Side-chain replacements in a minibinder against a legume helical protein

The target, a Fabaceae protein with a bifunctional inhibitor/plant lipid transfer protein/seed storage helical domain, has this sequence: MKVSYATLSVVLTLVALAETELYVTAVTCNALQLSACASAITSSNPPSSVCCSKLKEQRPCLCQYLKDPNLKKLVNSPNARKVANACGSPFPTC

The starting binder, 93 residues long, has this sequence: NPRFDMFRAMFEEFEAYMHELMGLKKAGEGEYAKEIAAVKKKLKRMAKKLEKDFDELDVELYPLVKAGDKEAMKAYAELQEMGAKLKFYEGIL

In silico complex, binder last:
């Protein structure tokens, strides 16, 4: 049985594409992850590196959170927007 | 400080129930409406106790922090972080 370079190349390409697509779709929306930004949002302290990392991770979910009446008040606040800007991850347009 | 340790344990339990609440909401707010209401009621009661215990610990630890006690300084910083998170979680409830 021979494995050609073309067959191996196709398999490696398919594995790479699958891993890329799986990685992109692995983001889990969990508003509780933003508790890492609690001191920045509720007390106007500078955001920590952990806060900015979680905000960047959760950024694709922000429009979903804005639809929830309880989360909307926290996420759609001047302090939350300032935190997002300070982290270099401004809120997306919804 | 055993009082601080108990506070941290109760706060961790509160966080676990917050995750349960979010899980129920994701599973179906209509289908699990009664379970969601029960967990929210429990969380609101726990939050009131944590707020009271936070205030008492703040008063207890502050003199030790002013005196330069390094363990009290670590506990006080952790207490302030948990307090900010509690405020954040209460905004969700």

The site is a largely helical face of the target, spanning Thr28 to Thr42 and Asp68 to Leu74. Nothing here is measured in a lab: both the structures and the effects of replacements are computed.

From its first helix, the binder lays Met18, His19 and Met22 against target Leu32. From its third, Ala84, Lys85, Lys87, Phe88 and Tyr89 cover the target between Leu32 and Thr42, while Phe88 also reaches target Leu74 and Ile92 meets target Leu71. Each mutant is built on, and compared with, the best design so far, called the baseline.

Mutant 1 combines Glu81 to Leu, Lys85 to Leu and Lys87 to Pro. Its predicted affinity falls far below the baseline, and no reliable complex emerges. The two lysines originally rest on target Ser35, Ala38 and Thr42, while Glu81 only grazes target Ser39. Proline lacks the backbone NH that a helix needs, making it a plausible culprit, though the leucines may contribute.

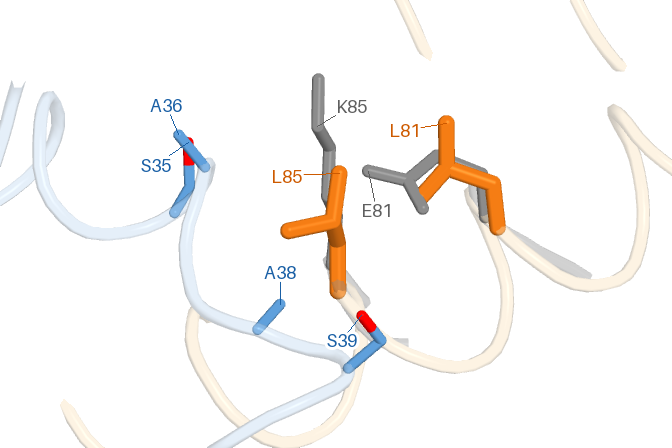
Glu81 to Leu and Lys85 to Leu, overlaid on the baseline pose near target Ser35, Ala38 and Ser39, with old side chains gray, new ones orange and target residues blue. Only one of the repeated predictions is pictured each time, with dashes for its possible hydrogen bonds; the text follows the consensus of the predictions, so the two can differ.

Mutant 2 carries Glu81 to Tyr, Ala84 to Arg and Phe88 to Thr. Scoring suggests much poorer binding, with no dependable pose. In the baseline, Phe88 spans target Leu34, Ser35, Ala38, Ile41 and Leu74, and Ala84 fits against target Ala38 and Ser39. Threonine probably leaves that mostly nonpolar patch underfilled, while arginine may crowd the space a methyl group occupied.

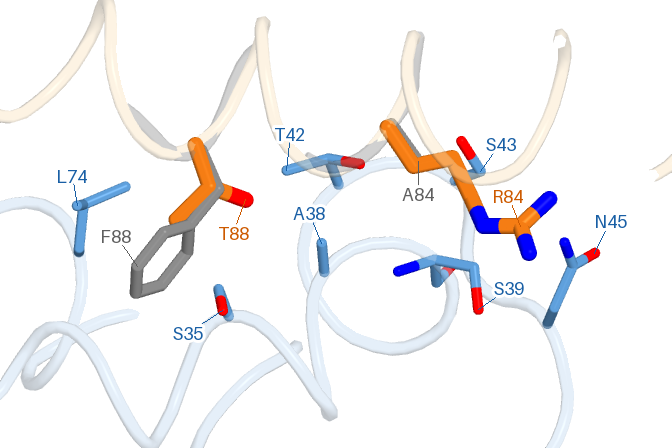
Phe88 to Thr and Ala84 to Arg, overlaid on the baseline pose near target Ser35, Ala38, Ser39 and Leu74.

When introduced together, Lys85 to Leu, Tyr89 to Asp and Ile92 to Leu are predicted to impair binding severely. The binder's placement becomes uncertain. Tyr89 normally covers target Leu32 and hydrogen-bonds to target Ser35, so aspartate would put a short, charged group where a ring meets a hydrophobic side chain. The leucines could also disturb packing on target Ala38 and Leu71.

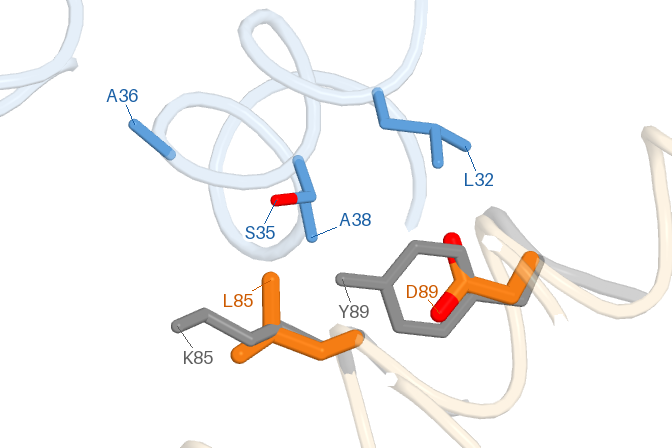
Lys85 to Leu and Tyr89 to Asp, overlaid on the baseline pose near target Leu32, Ser35 and Ala38.

His19 to Lys, Lys87 to Met and Phe88 to Lys render mutant 4 far less potent in the prediction, without a trustworthy pose. The original residues at 19 and 87 touch target Leu32 and Thr42, respectively. Lysine at 88 would bring a charge among the target's nonpolar side chains, where shedding its water is likely to be costly.

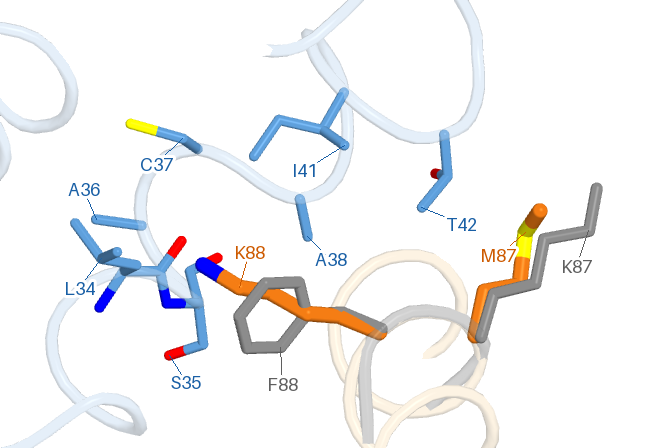
Phe88 to Lys and Lys87 to Met, overlaid on the baseline pose near target Leu34, Ala38, Ile41 and Thr42.

Mutant 5, with Met18 to Asn, Ala84 to Ser and Phe88 to Asn, is expected to lose much of its affinity. No convincing complex forms. All three replacements put polar groups at packing positions, facing target Leu32, Ala38 and Leu34 among others, and probably give up hydrophobic contact without compensation.

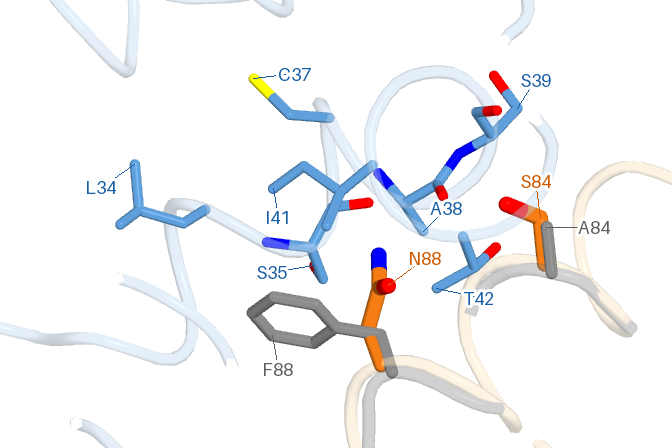
Phe88 to Asn and Ala84 to Ser, overlaid on the baseline pose near target Leu34, Ala38, Ser39 and Ile41.

For Lys25 to Leu with Lys87 to Phe, predicted affinity stays about level. Leu25 sits more firmly on target Asn70, and Phe87 takes over the lysine's contact with target Thr42. Binder Glu29 gains a hydrogen bond to target Asn70 and escapes the like charge of target Asp68, but binder Lys85 loses target Ala38. These shifts bring no net benefit, and the starting design remains the baseline.

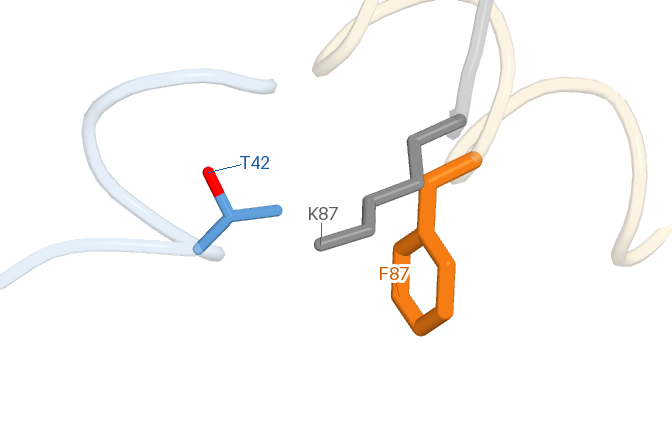
Lys87 to Phe beside target Thr42.

Mutant 7 pairs Met18 to Phe with Lys26 to Tyr, and scoring suggests poorer binding. Phe18 still lies against target Leu32, and neither residue at 26 holds a steady contact. A rigid ring may fit less well than flexible methionine, but the contacts do not explain the loss.

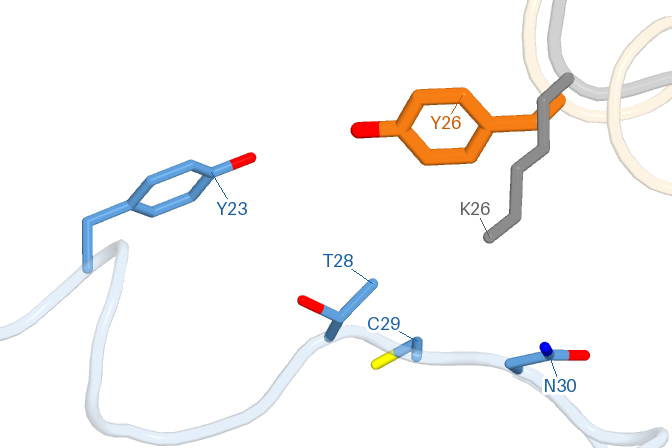
Lys26 to Tyr near target Thr28, Cys29 and Asn30.

In mutant 8, Lys26 to Arg and Leu93 to Val have little effect on predicted binding. Arg26 newly brushes target Cys29 and Asn30, and Val93 grazes target Asn70 just as leucine does. Such glancing contacts seem too light to matter, and neither replacement is kept.

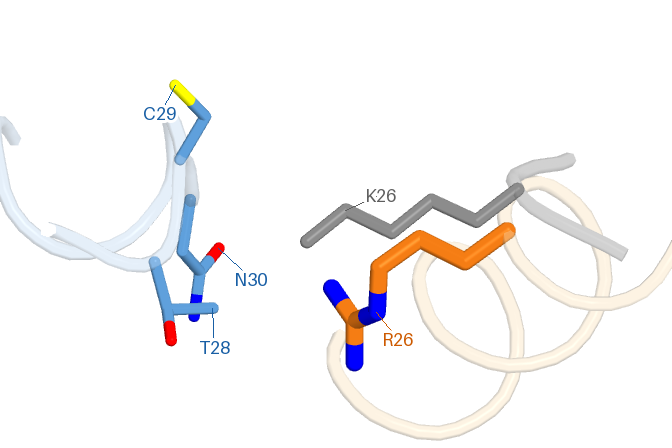
Lys26 to Arg near target Thr28, Cys29 and Asn30.

Lys40 to Gln and Phe88 to Leu leave mutant 9 far less potent by computation, with no settled pose. Lys40, in the binder's second helix, only skims target Asn70, so suspicion falls on position 88. Leucine is hydrophobic but smaller than phenylalanine and not flat, which suggests that this patch needs a particular shape as well as a nonpolar partner.

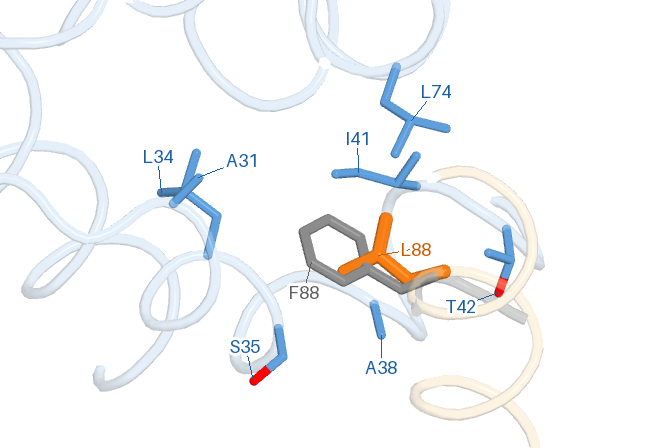
Phe88 to Leu among target Leu34, Ser35, Ala38, Ile41 and Leu74.

The mutant with Lys26 to Tyr, Lys85 to Arg and Phe88 to His is expected to lose affinity heavily, and its docking is unreliable. Histidine keeps a ring at 88, but a smaller, more polar one that may cover target Leu34 and Leu74 poorly. Arginine also adds bulk near target Ser35, and Tyr26 appeared in an earlier weakened mutant, so the cause may be shared.

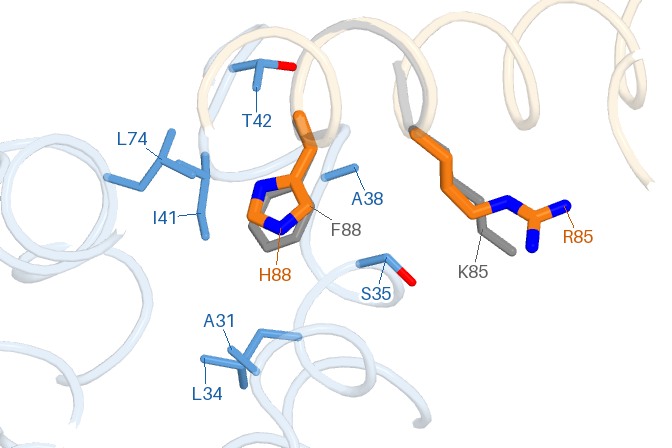
Phe88 to His and Lys85 to Arg, overlaid on the baseline pose near target Leu34, Ser35, Ala38 and Leu74.

With Lys40 to Arg, Glu81 to Lys and Phe88 to Tyr, computed affinity is greatly diminished and no credible pose remains. Positions 40 and 81 have only marginal contacts in the baseline, although the charge reversal at 81 could matter. Tyrosine adds just a hydroxyl to the ring at 88, which may find neither room nor a hydrogen-bonding partner there.

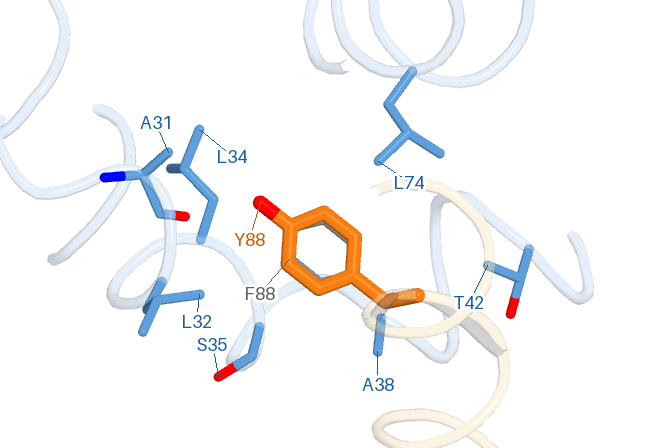
Phe88 to Tyr, overlaid on the baseline pose near target Leu34, Ser35, Ala38 and Leu74.

Scoring Lys85 to Thr with Phe88 to Gly points to much weaker binding, with the complex poorly defined. Glycine removes the ring that bridges target Leu34 and Leu74, and threonine shortens the side chain lying on target Ser35 and Ala38. Both also favor helices less than the residues they replace, so the third helix itself may suffer.

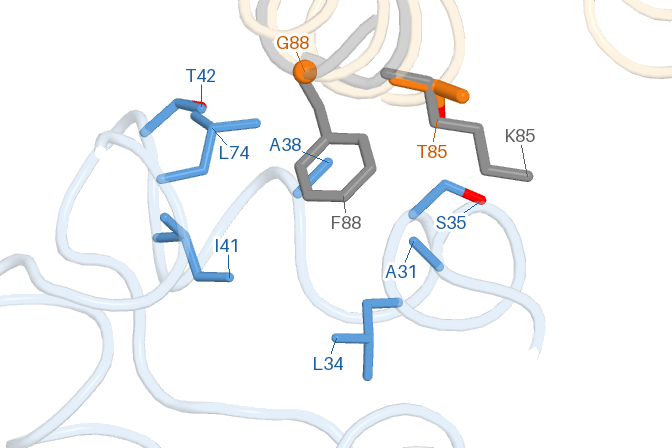
Phe88 to Gly and Lys85 to Thr, overlaid on the baseline pose near target Leu34, Ser35, Ala38 and Leu74.

Introducing Leu64 to Lys, Glu81 to Asp and Gly91 to Glu leaves predicted binding essentially unchanged. Position 64 makes no steady target contact either way, and the shorter Asp81 loses a faint touch on target Ser39. Glu91 leans on target Leu74, where glycine only grazed target Asn70, but forms no salt bridge with nearby target Lys73. The baseline stands.

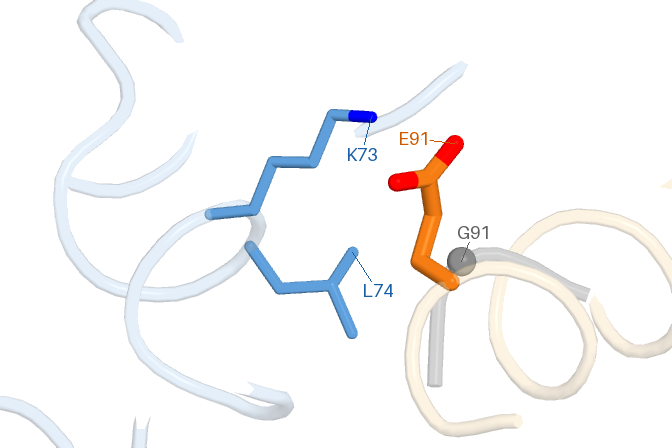
Gly91 to Glu near target Lys73 and Leu74.

Leu21 to Phe and Lys25 to Arg render mutant 14 more potent in the prediction. Where lysine scarcely reached target Asn70, Arg25 lies against it, hydrogen-bonds to it and forms a salt bridge with target Asp68. Arginine's long reach and multiple hydrogen-bond donors suit these neighboring polar groups. Phe21 adds only a light touch on target Asn70, so arginine is the likelier contributor. Both replacements enter the baseline.

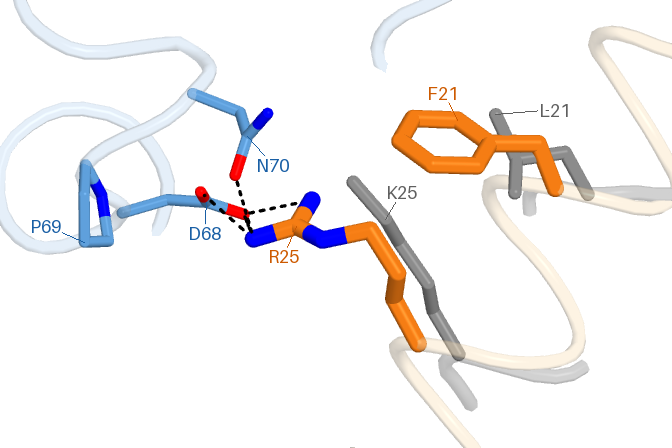
Lys25 to Arg and Leu21 to Phe near target Asp68, Pro69 and Asn70.

Mutant 15, with Gly30 to Glu, Met73 to Lys and Gly91 to Thr, is expected to gain affinity. Thr91 settles against target Lys73 and Leu74, supplying packing that glycine cannot. Binder positions 30 and 73 have no steady target contact before or after, though they could act indirectly. All three replacements are carried into the new baseline.

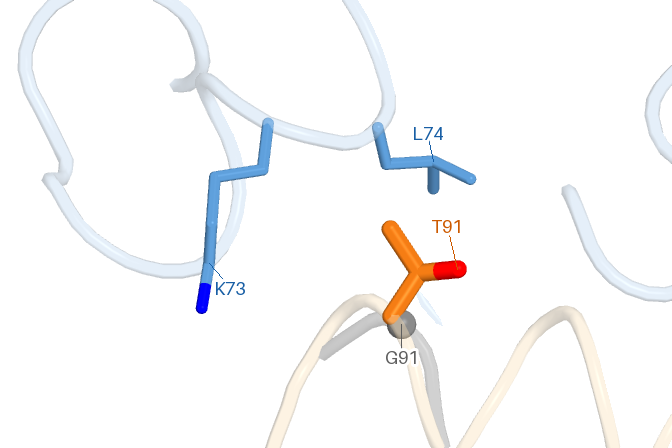
Gly91 to Thr near target Lys73 and Leu74.

For Met22 to Glu with Phe88 to Glu, predicted affinity drops far below the baseline, and the binder finds no reliable position. In this baseline, Met22 touches both Leu32 and Leu71 of the target, and Phe88 still covers target Leu34 and Leu74. Placing two carboxylates against these leucines probably carries a heavy desolvation cost.

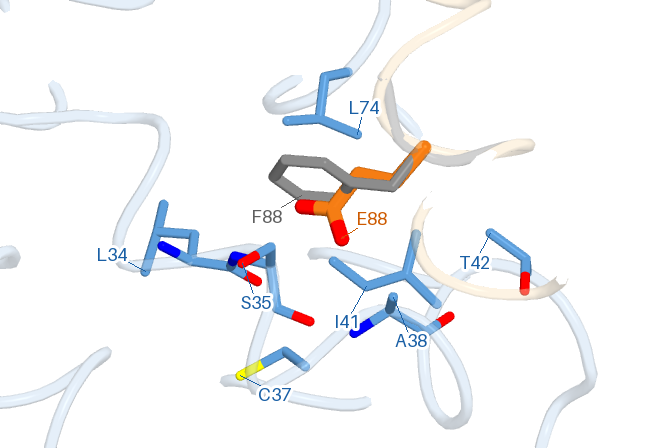
Phe88 to Glu, overlaid on the baseline pose near target Leu34, Ala38, Ile41 and Leu74.

Mutant 17 makes Arg25 to Lys, Pro63 to Ala and Thr91 to Glu, and scoring suggests far poorer binding. Lys25 only brushes target Asp68 and Asn70, losing the salt bridge and hydrogen bond. Glu91 keeps target Leu74 but not target Lys73, and position 63 stays out of contact. Binder Met22 also loses target Leu71, and binder Ile92 loses a backbone hydrogen bond to target Asn70. Since Glu91 was tolerated earlier, the loss probably reflects giving up what Arg25 and Thr91 provide.

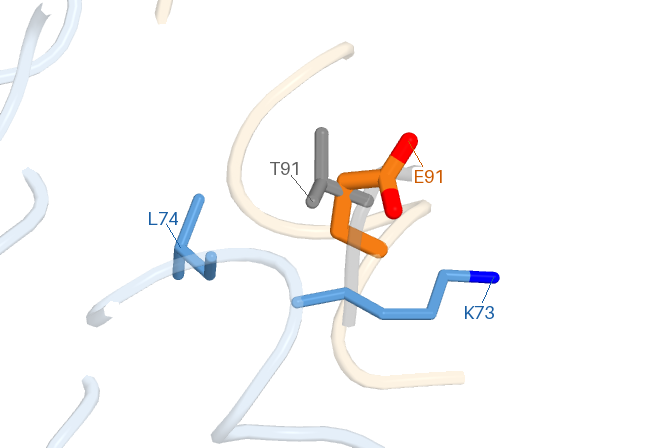
Thr91 to Glu near target Lys73 and Leu74.

When introduced into the baseline, Lys85 to Arg and Tyr89 to Trp are predicted to impair binding sharply, leaving no dependable pose. The original pair lies across target Leu32, Ser35 and Ala38. Both replacements keep the chemical class but add bulk, which this closely packed surface may be unable to accommodate.

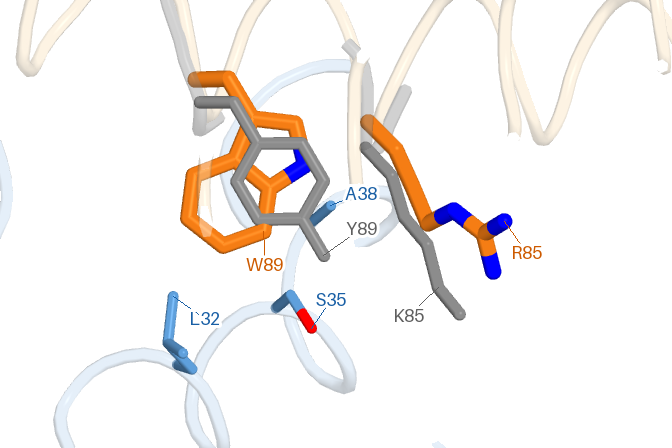
Tyr89 to Trp and Lys85 to Arg near target Leu32, Ser35 and Ala38.

The best design overall is mutant 15, which carries Leu21 to Phe, Lys25 to Arg, Gly30 to Glu, Met73 to Lys and Gly91 to Thr. It has a confidently modelled interface and far better predicted binding than the start.

Its sequence is: NPRFDMFRAMFEEFEAYMHEFMGLRKAGEEEYAKEIAAVKKKLKRMAKKLEKDFDELDVELYPLVKAGDKEAKKAYAELQEMGAKLKFYETIL

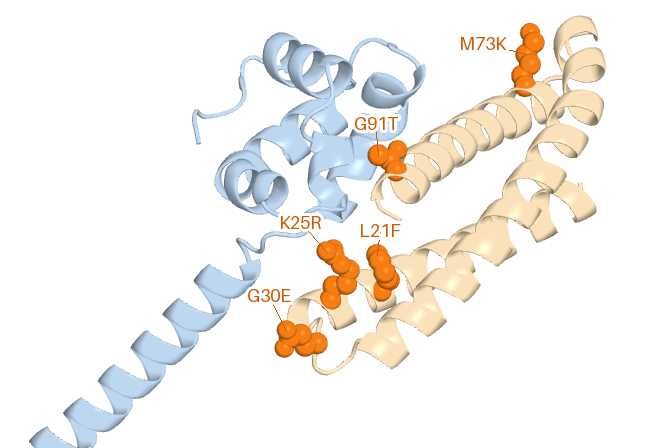
The whole final complex, with the target pale blue, the binder pale orange and side chains that differ from the start as orange spheres.

Against this target, the predictions favor a preserved hydrophobic center with added contacts at its edge. Binder position 88 appears to need phenylalanine over target Leu34, Ser35, Ala38 and Leu74. Every mutant that replaces it loses its pose, even with leucine or tyrosine, although each also carries other replacements. Around it, the favored set is a small Ala84, Lys85 and Tyr89 along the helix bearing target Ser35, Met18, His19 and Met22 on target Leu32, and Ile92 on target Leu71 and Leu74. Position 87 accepts lysine or phenylalanine against target Thr42.

At the edge, the predictions favor arginine at binder position 25 to engage target Asp68 and Asn70, and threonine at 91 to pack on target Lys73 and Leu74, though neither is tested alone. They argue against charged or polar replacements facing the target's leucines, extra bulk at binder positions 84, 85 and 89, and proline or glycine in the contacting stretch of the third helix.